Editing a nanobody against the repressor AseR

The target is AseR, an HTH-type transcriptional repressor from Bacillales: MEKTIIGLEQAAQTLKLLGDKTRLTILGLVKNGECCVCEFVEVLQMSQPSVSQHLRKLRDAGLVKEQRRGQWIFYSLNTAHETYPIIRQVLDQIPGQQKKLKALAEAGLRIQCD

The starting binder is a nanobody (VHH): QLQLVESGGGLVQAGGSMRLSCAASRNIAKLVFGWHRQAPGKQRELVAKIAYSDTDYADSVKGRFTISRDNTKNTVYLQMNSLKVEDTAVYYCAAADPEDFKAYWGQGTQVTVSS

Structure prediction before any mutation:
């Protein structure tokens, strides 16, 4: 992946968005794949409207993409976006968040999103 | 570390009611909880789940069972009304803690519904 240079204002806005534990958790859950809204609700223990507000901020800034499949909406990192290299470097420095989904599955509590 | 202990099971006649309790050894506010059941010769199935304020139920128990929790007592409940013989099973409390990445299970409590 080519290294990109982004403007100072865009870099500052991106870092401000990442300065939130909830949004970092969301990004960590989709670091190597995708998740649906239901999985974020279960992991974050927040209301769906609250989770959706965070997702909207990330989507509007171009950090995540959404894709509808049937009745479900899936989220993934926008790897083509010019801010992706900054996002990836931050995510590589925090604990993997997908272990939270494994814990739900081992307790028989994970929601299946097709 | 989290320990889960179920209580409240026993023998009840069809049409009756029973409340199960699941006592946790620590604060439960950020945990996801569920009740599973396993009838003889059947696969274990999720019966009810509570996550934050959201509840979800298996179709076979909707309108008859209610999951709730009391965070001040570190306890989760399953209120079972209009019980049927088909509800006879061992009931297990399960929890997941997203913060420590672990799943926890209780030992189970027997519920027997006689006709």
């Amino acid at each position: 992946m080519e290294k990109t240079i982004i403007g100072l204002e865009q870099a500052a806005q991106t870092l401000k968005l990442l300065g939130d534990k909830t949004r970092l958790t969301i990004l960590g859950l989709v670091k190597n794949g995708e998740c649906c809204v239901c999985e974020f609700v279960e992991v974050l223990q927040m209301s769906q409207p609250s989770v959706s507000q965070h997702l909207r901020k990330l989507r509007d800034a171009g950090l995540v993409k959404e894709q509808r499949r049937g009745q479900w909406i899936f989220y993934s990192l926008n790897t083509a976006h010019e801010t992706y290299p900054i996002i990836r470097q931050v995510l590589d420095q925090i604990p993997g968040q997908q272990k939270k989904l494994k814990a739900l599955a081992e307790a028989g509590l994970r929601i299946q999103c097709d | 570390q989290l320990q889960l202990v179920e209580s409240g099971g026993g023998l009840v006649q069809a049409g009756g009611s029973m409340r199960l309790s699941c006592a946790a050894s620590r604060n439960i506010a950020k945990l996801v909880f569920g009740w599973h059941r396993q009838a003889p010769g059947k696969q274990r199935e999720l019966v009810a789940k509570i996550a934050y304020s959201d509840t979800d139920y298996a179709d076979s128990v909707k309108g008859r069972f209610t999951i709730s929790r009391d965070n001040t007592k570190n306890t989760v409940y399953l209120q079972m009304n209009s019980l049927k013989v088909e509800d006879t099973a061992v009931y297990y409390c399960a929890a997941a803690d997203p913060e420590d990445f672990k799943a926890y299970w209780g030992q189970g409590t027997q519920v027997t519904v006689s006709s």

The site has two main parts, one around target Glu42 to Ser47 and the other along the helix from Lys99 to Ala107 and the loop after it. The binder's CDR2 meets the first, while CDR3 and the framework residues His36 and Trp105 meet the second. Numbering runs sequentially along each chain, not by an antibody scheme.

All structures here are predicted, and the binding outcomes are computed from them rather than measured. Each variant is made from the running best and compared with it, and its edits carry forward only if it comes out ahead.

1. E99Y replaces a CDR3 glutamate that forms a salt bridge with target Lys21. Predicted binding is weaker. The tyrosine rests against target Lys100, while binder Lys49 gains contact with target Ile111 and binder Ala96 with target Ala103. The extra packing apparently does not make up for removing a negative charge near the target's lysines.

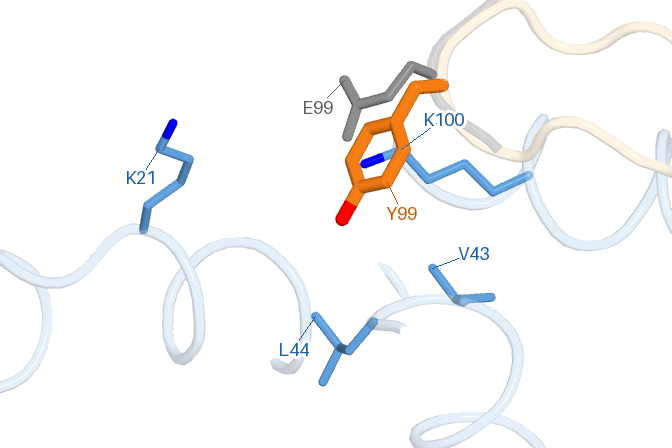
E99Y with target Lys21, Val43, Leu44 and Lys100, showing the old side chain in gray, the new one in orange and target residues in blue. Throughout, dashed lines are the polar contacts of just the one model drawn; the text counts only contacts that most of the models share.

2. A51S adds a hydroxyl to a CDR2 residue that only grazes target Glu42 and Gln45. The variant comes out ahead in the prediction and becomes the running best. Serine makes the same faint contacts, so they do not explain the gain, though a small polar group may suit these polar neighbors.

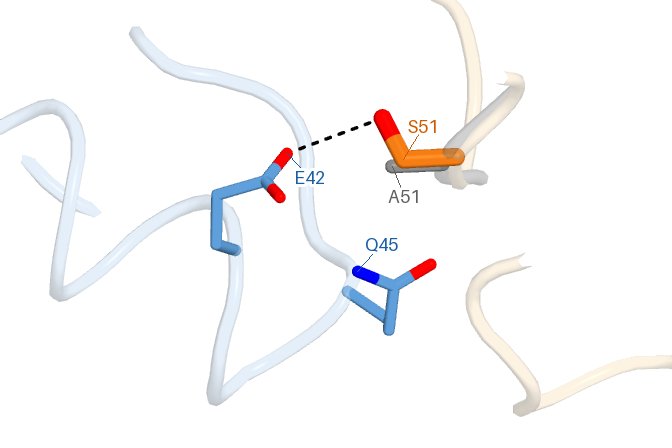
A51S beside target Glu42 and Gln45.

3. G34N and Y52T come together. Gly34 in CDR1 brushes target Leu109, while Tyr52 in CDR2 lies across target Gln45, Met46 and Ser47, with a backbone hydrogen bond to Gln45. Predicted binding is much weaker, and the binder cannot be placed reliably. Threonine may cover too little surface, or asparagine may not fit where there was no side chain.

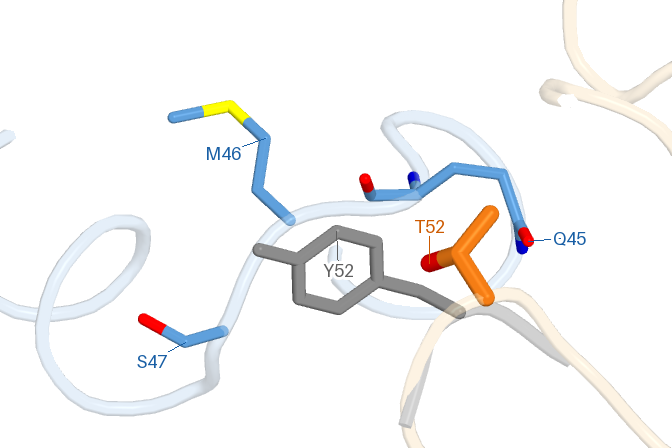
Y52T superimposed on the earlier design's pose, with target Gln45, Met46 and Ser47.

4. E99M changes the CDR3 glutamate paired with target Lys21 to a flexible, uncharged residue. The edit is predicted to destabilize the complex. Methionine hardly reaches target Lys21 and Lys100, and as with tyrosine, the missing charge is a likely cause.

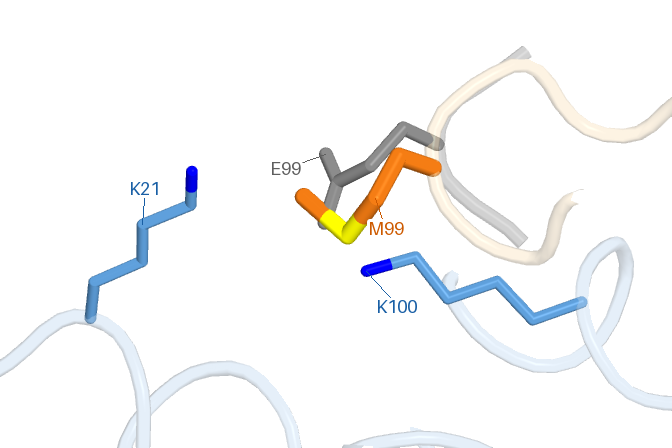
E99M near target Lys21 and Lys100.

5. L31F enlarges a CDR1 leucine that has only marginal contact with target Gln45. The predicted effect is negative. Phenylalanine stays just as peripheral, so the contacts offer no clear reason.

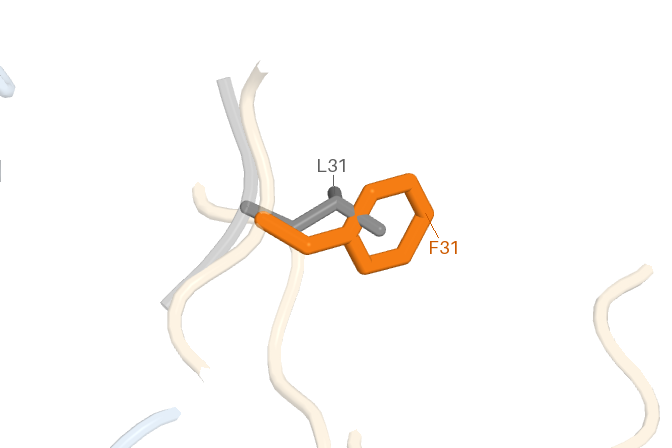
L31F, with no target residue close enough to be drawn.

6. K49E and Y52G both alter CDR2. Binder Lys49 forms a salt bridge with target Glu42 and lies against target Leu109, hydrogen bonding to its backbone, while binder Tyr52 covers target Gln45 to Ser47. This variant comes out far behind in the prediction. No dependable pose emerges. Placing an acid opposite Glu42 and removing the aromatic ring could each be costly.

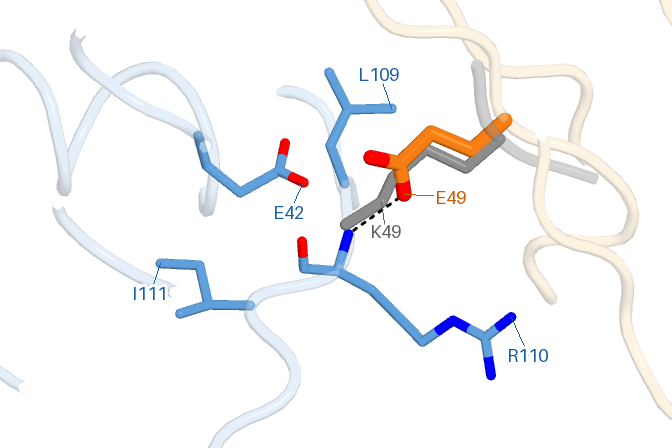
K49E with target Glu42, Leu109, Arg110 and Ile111.

7. F33L and S51Y change two lightly engaged residues: Phe33 in CDR1 skims target Leu109, and Ser51 in CDR2 skims target Glu42 and Gln45. The predicted effect is strongly negative, and the binding geometry becomes uncertain. Tyrosine may crowd the interface, or losing the phenylalanine may disturb the binder's own packing, but the pair does not separate these possibilities.

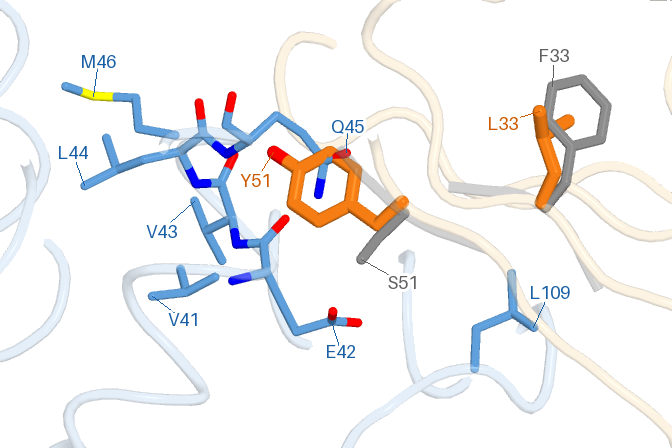
S51Y and F33L overlaid on the earlier design's pose, with target Val41 to Met46 and Leu109.

8. K49S and S51R move a positive charge within CDR2, from the lysine that holds target Glu42 and Leu109 to the position beside target Glu42 and Gln45. Predicted binding is weaker. Binder Arg51 takes over both the Glu42 salt bridge and the hydrogen bond to the Leu109 backbone, and also meets target Ile111, while Ser49 scarcely reaches Leu109. Recreating the polar bonds seems insufficient, perhaps because lysine's geometry and packing also matter.

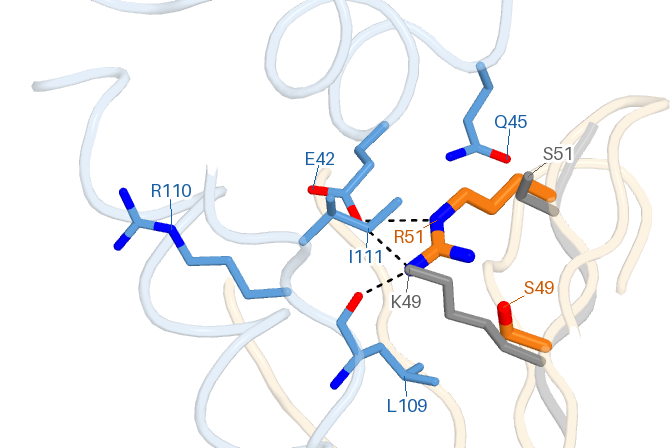
S51R and K49S with target Glu42, Gln45 and Leu109 to Ile111.

9. A95Y puts a large ring at the start of CDR3, where alanine only just reaches target Ala107 and Leu109. The edit is predicted to stabilize the complex and is kept. Tyrosine itself touches them no more firmly. However, binder Val32 gains contact with target Gln45 and binder Ala96 with target Ala103, while binder Glu99 loses its bridge to target Lys21. The benefit may be indirect, through a small shift in how the binder sits.

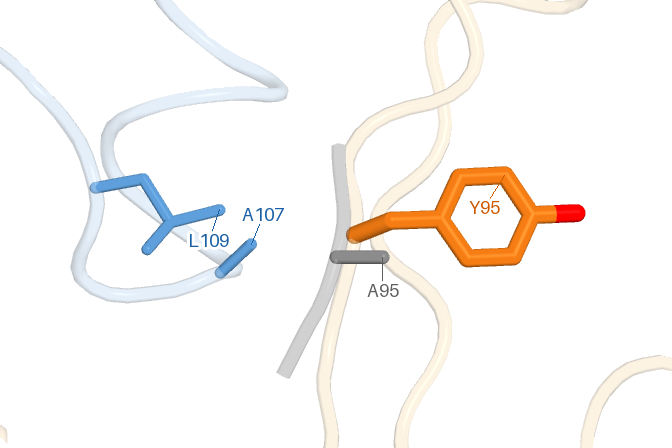
A95Y next to target Ala107 and Leu109.

10. A96F enlarges the next CDR3 residue, which nestles against target Ala103 and Leu104. Predicted binding is far weaker, with no trustworthy placement of the binder. A methyl group probably fills the available space against this helix, leaving no room for a phenyl ring.

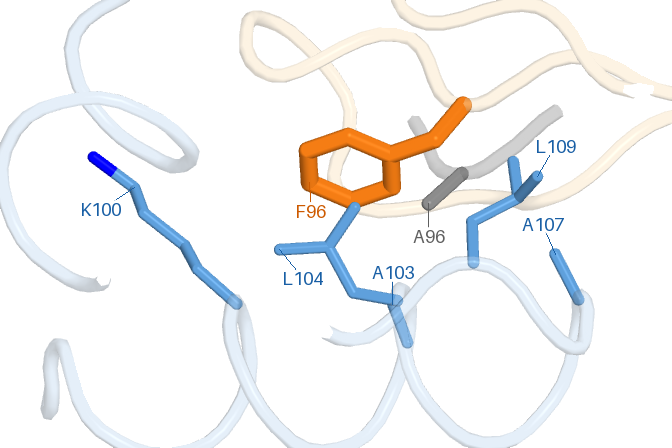
A96F among target Lys100, Ala103, Leu104, Ala107 and Leu109.

11. Y52N and A103M affect both parts of the site. In the running best, CDR2 Tyr52 contacts target Gln45 and Met46 and keeps its backbone hydrogen bond, while the binder's Ala103 in CDR3 sits against target Glu106 and Ala107. Together the edits are predicted to destabilize the complex greatly, leaving the pose unresolved. Lost aromatic packing, crowding by methionine, or both could be responsible.

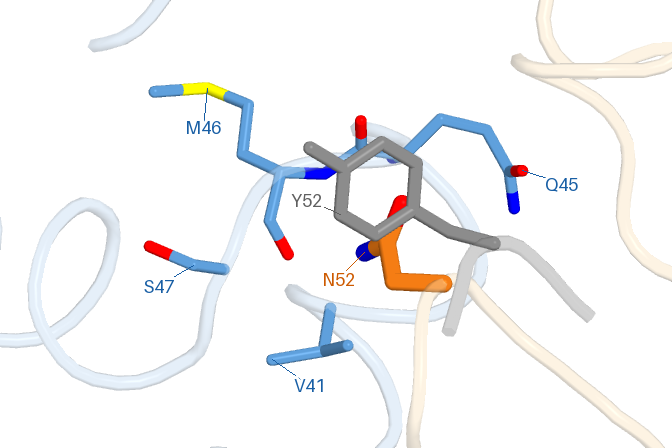
Y52N with target Val41, Gln45, Met46 and Ser47.

12. P98D replaces a CDR3 proline that leans on target Lys100. The variant comes out behind in the prediction. Although an acid could in principle pair with that lysine, aspartate makes no lasting contact with the target. Proline probably supplies both a packing surface and a useful constraint on the loop.

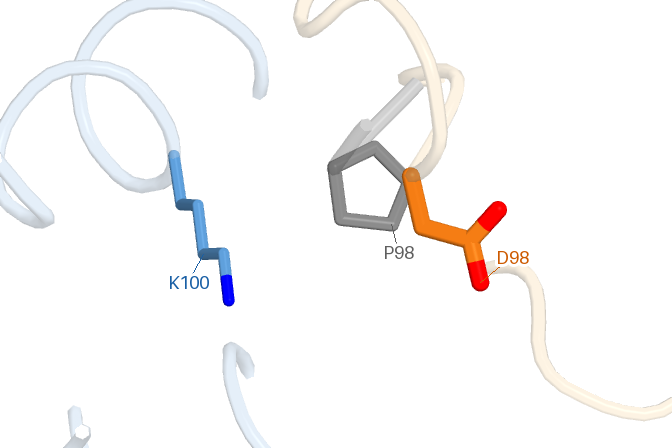
P98D beside target Lys100.

13. K49I puts a branched hydrocarbon in place of the CDR2 lysine bonded to target Glu42 and the Leu109 backbone. The predicted effect is negative. Isoleucine still rests against Leu109 but can form neither polar bond. This single edit suggests that the lysine's charged tip contributes something that packing alone cannot.

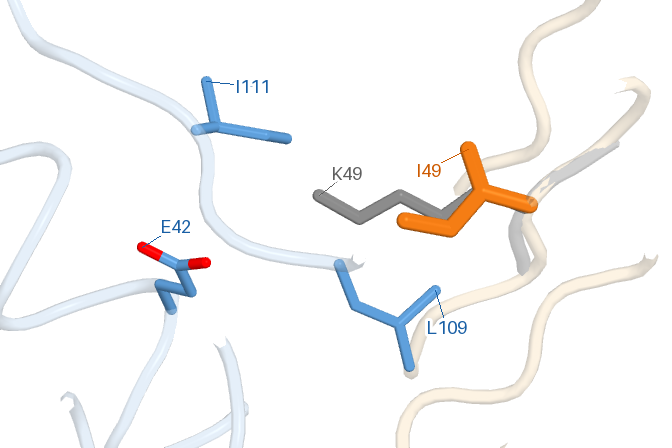
K49I with target Glu42, Leu109 and Ile111.

14. F101E exchanges a CDR3 ring lying against target Pro95, Lys99 and Lys100 for an acid. Binding is predicted to be weaker. Glutamate loses Pro95 but still touches both lysines and forms a salt bridge with Lys100. Binder Pro98 also reaches target Val43, and binder Glu99 regains its bridge to target Lys21. Exposed charge pairs are probably worth less here than a ring covering the proline and the lysines' hydrocarbon stems.

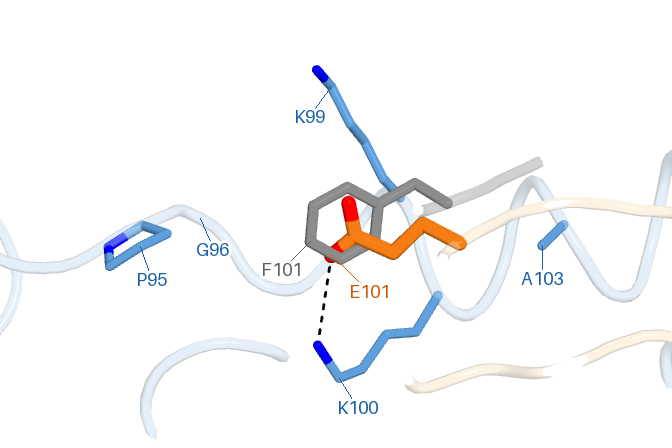
F101E with target Pro95, Gly96, Lys99, Lys100 and Ala103.

15. S53D in CDR2 and E99D in CDR3 change residues that have no persistent target contact in the running best. Predicted binding is stronger, and both edits carry forward. Neither aspartate gains a steady partner, so the contacts do not explain the result and neither edit can be credited alone. The added negative charge may complement the site's basic residues at a distance.

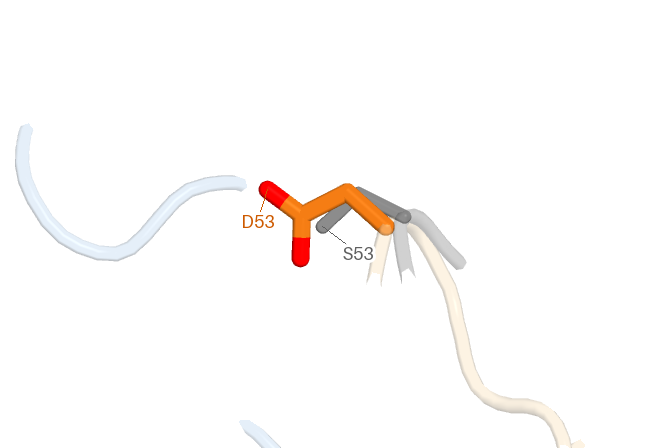
S53D, with no target residue near enough to show.

16. A103L enlarges the binder's CDR3 alanine that sits against target Glu106 and Ala107. The variant falls far behind in the prediction and has no reliable pose. Leucine probably cannot fit so close to the helix, which is consistent with the earlier variant carrying methionine here.

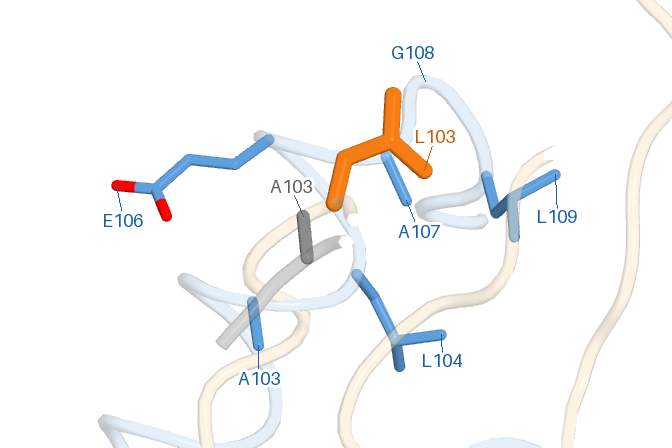
Binder edit A103L placed on the earlier design's pose, with target Ala103, Leu104 and Glu106 to Leu109.

The best design overall is variant 15, which carries A51S, S53D, A95Y and E99D: QLQLVESGGGLVQAGGSMRLSCAASRNIAKLVFGWHRQAPGKQRELVAKISYDDTDYADSVKGRFTISRDNTKNTVYLQMNSLKVEDTAVYYCAYADPDDFKAYWGQGTQVTVSS

Its predicted binding is much stronger than that of the starting design, although confidence in the modelled interface is only moderate.

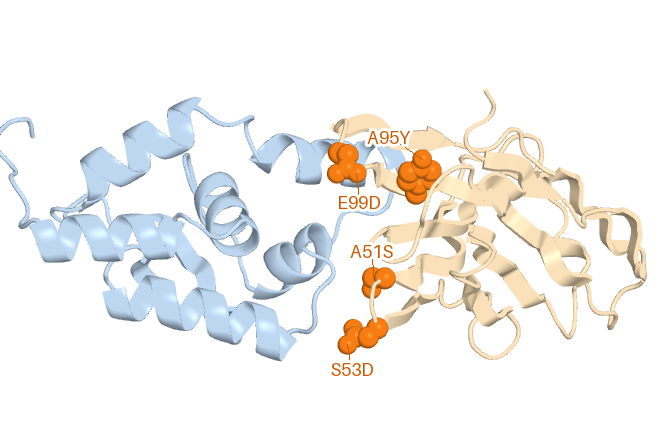
The final complex, with the target in pale blue, the binder in pale orange and the side chains that differ from the start as orange spheres.

For this target, the predictions favor keeping the central contacts and tuning the residues around them. In CDR2 they favor a lysine at 49, linking target Glu42 to the Leu109 backbone, and probably a tyrosine at 52 across target Gln45 to Ser47, though that residue is never edited alone. In CDR3 they favor small side chains at 96 and 103 against the target helix, with Pro98 and Phe101 providing nonpolar packing around target Lys100. Binder Val32 touches both parts of the site, and binder His36 and Trp105 hydrogen bond to the backbone at the helix end, but alternatives to these three are untested.

Around that core, the predictions prefer a binder with leucine at 31, serine at 51, tyrosine at 95 and the aspartate pair at 53 and 99. They disfavor adding bulk at 96 or 103, removing or relocating the positive charge at 49, putting a large neutral residue at 99, and trading the packing at 98 or 101 for an acid, even when a new salt bridge forms.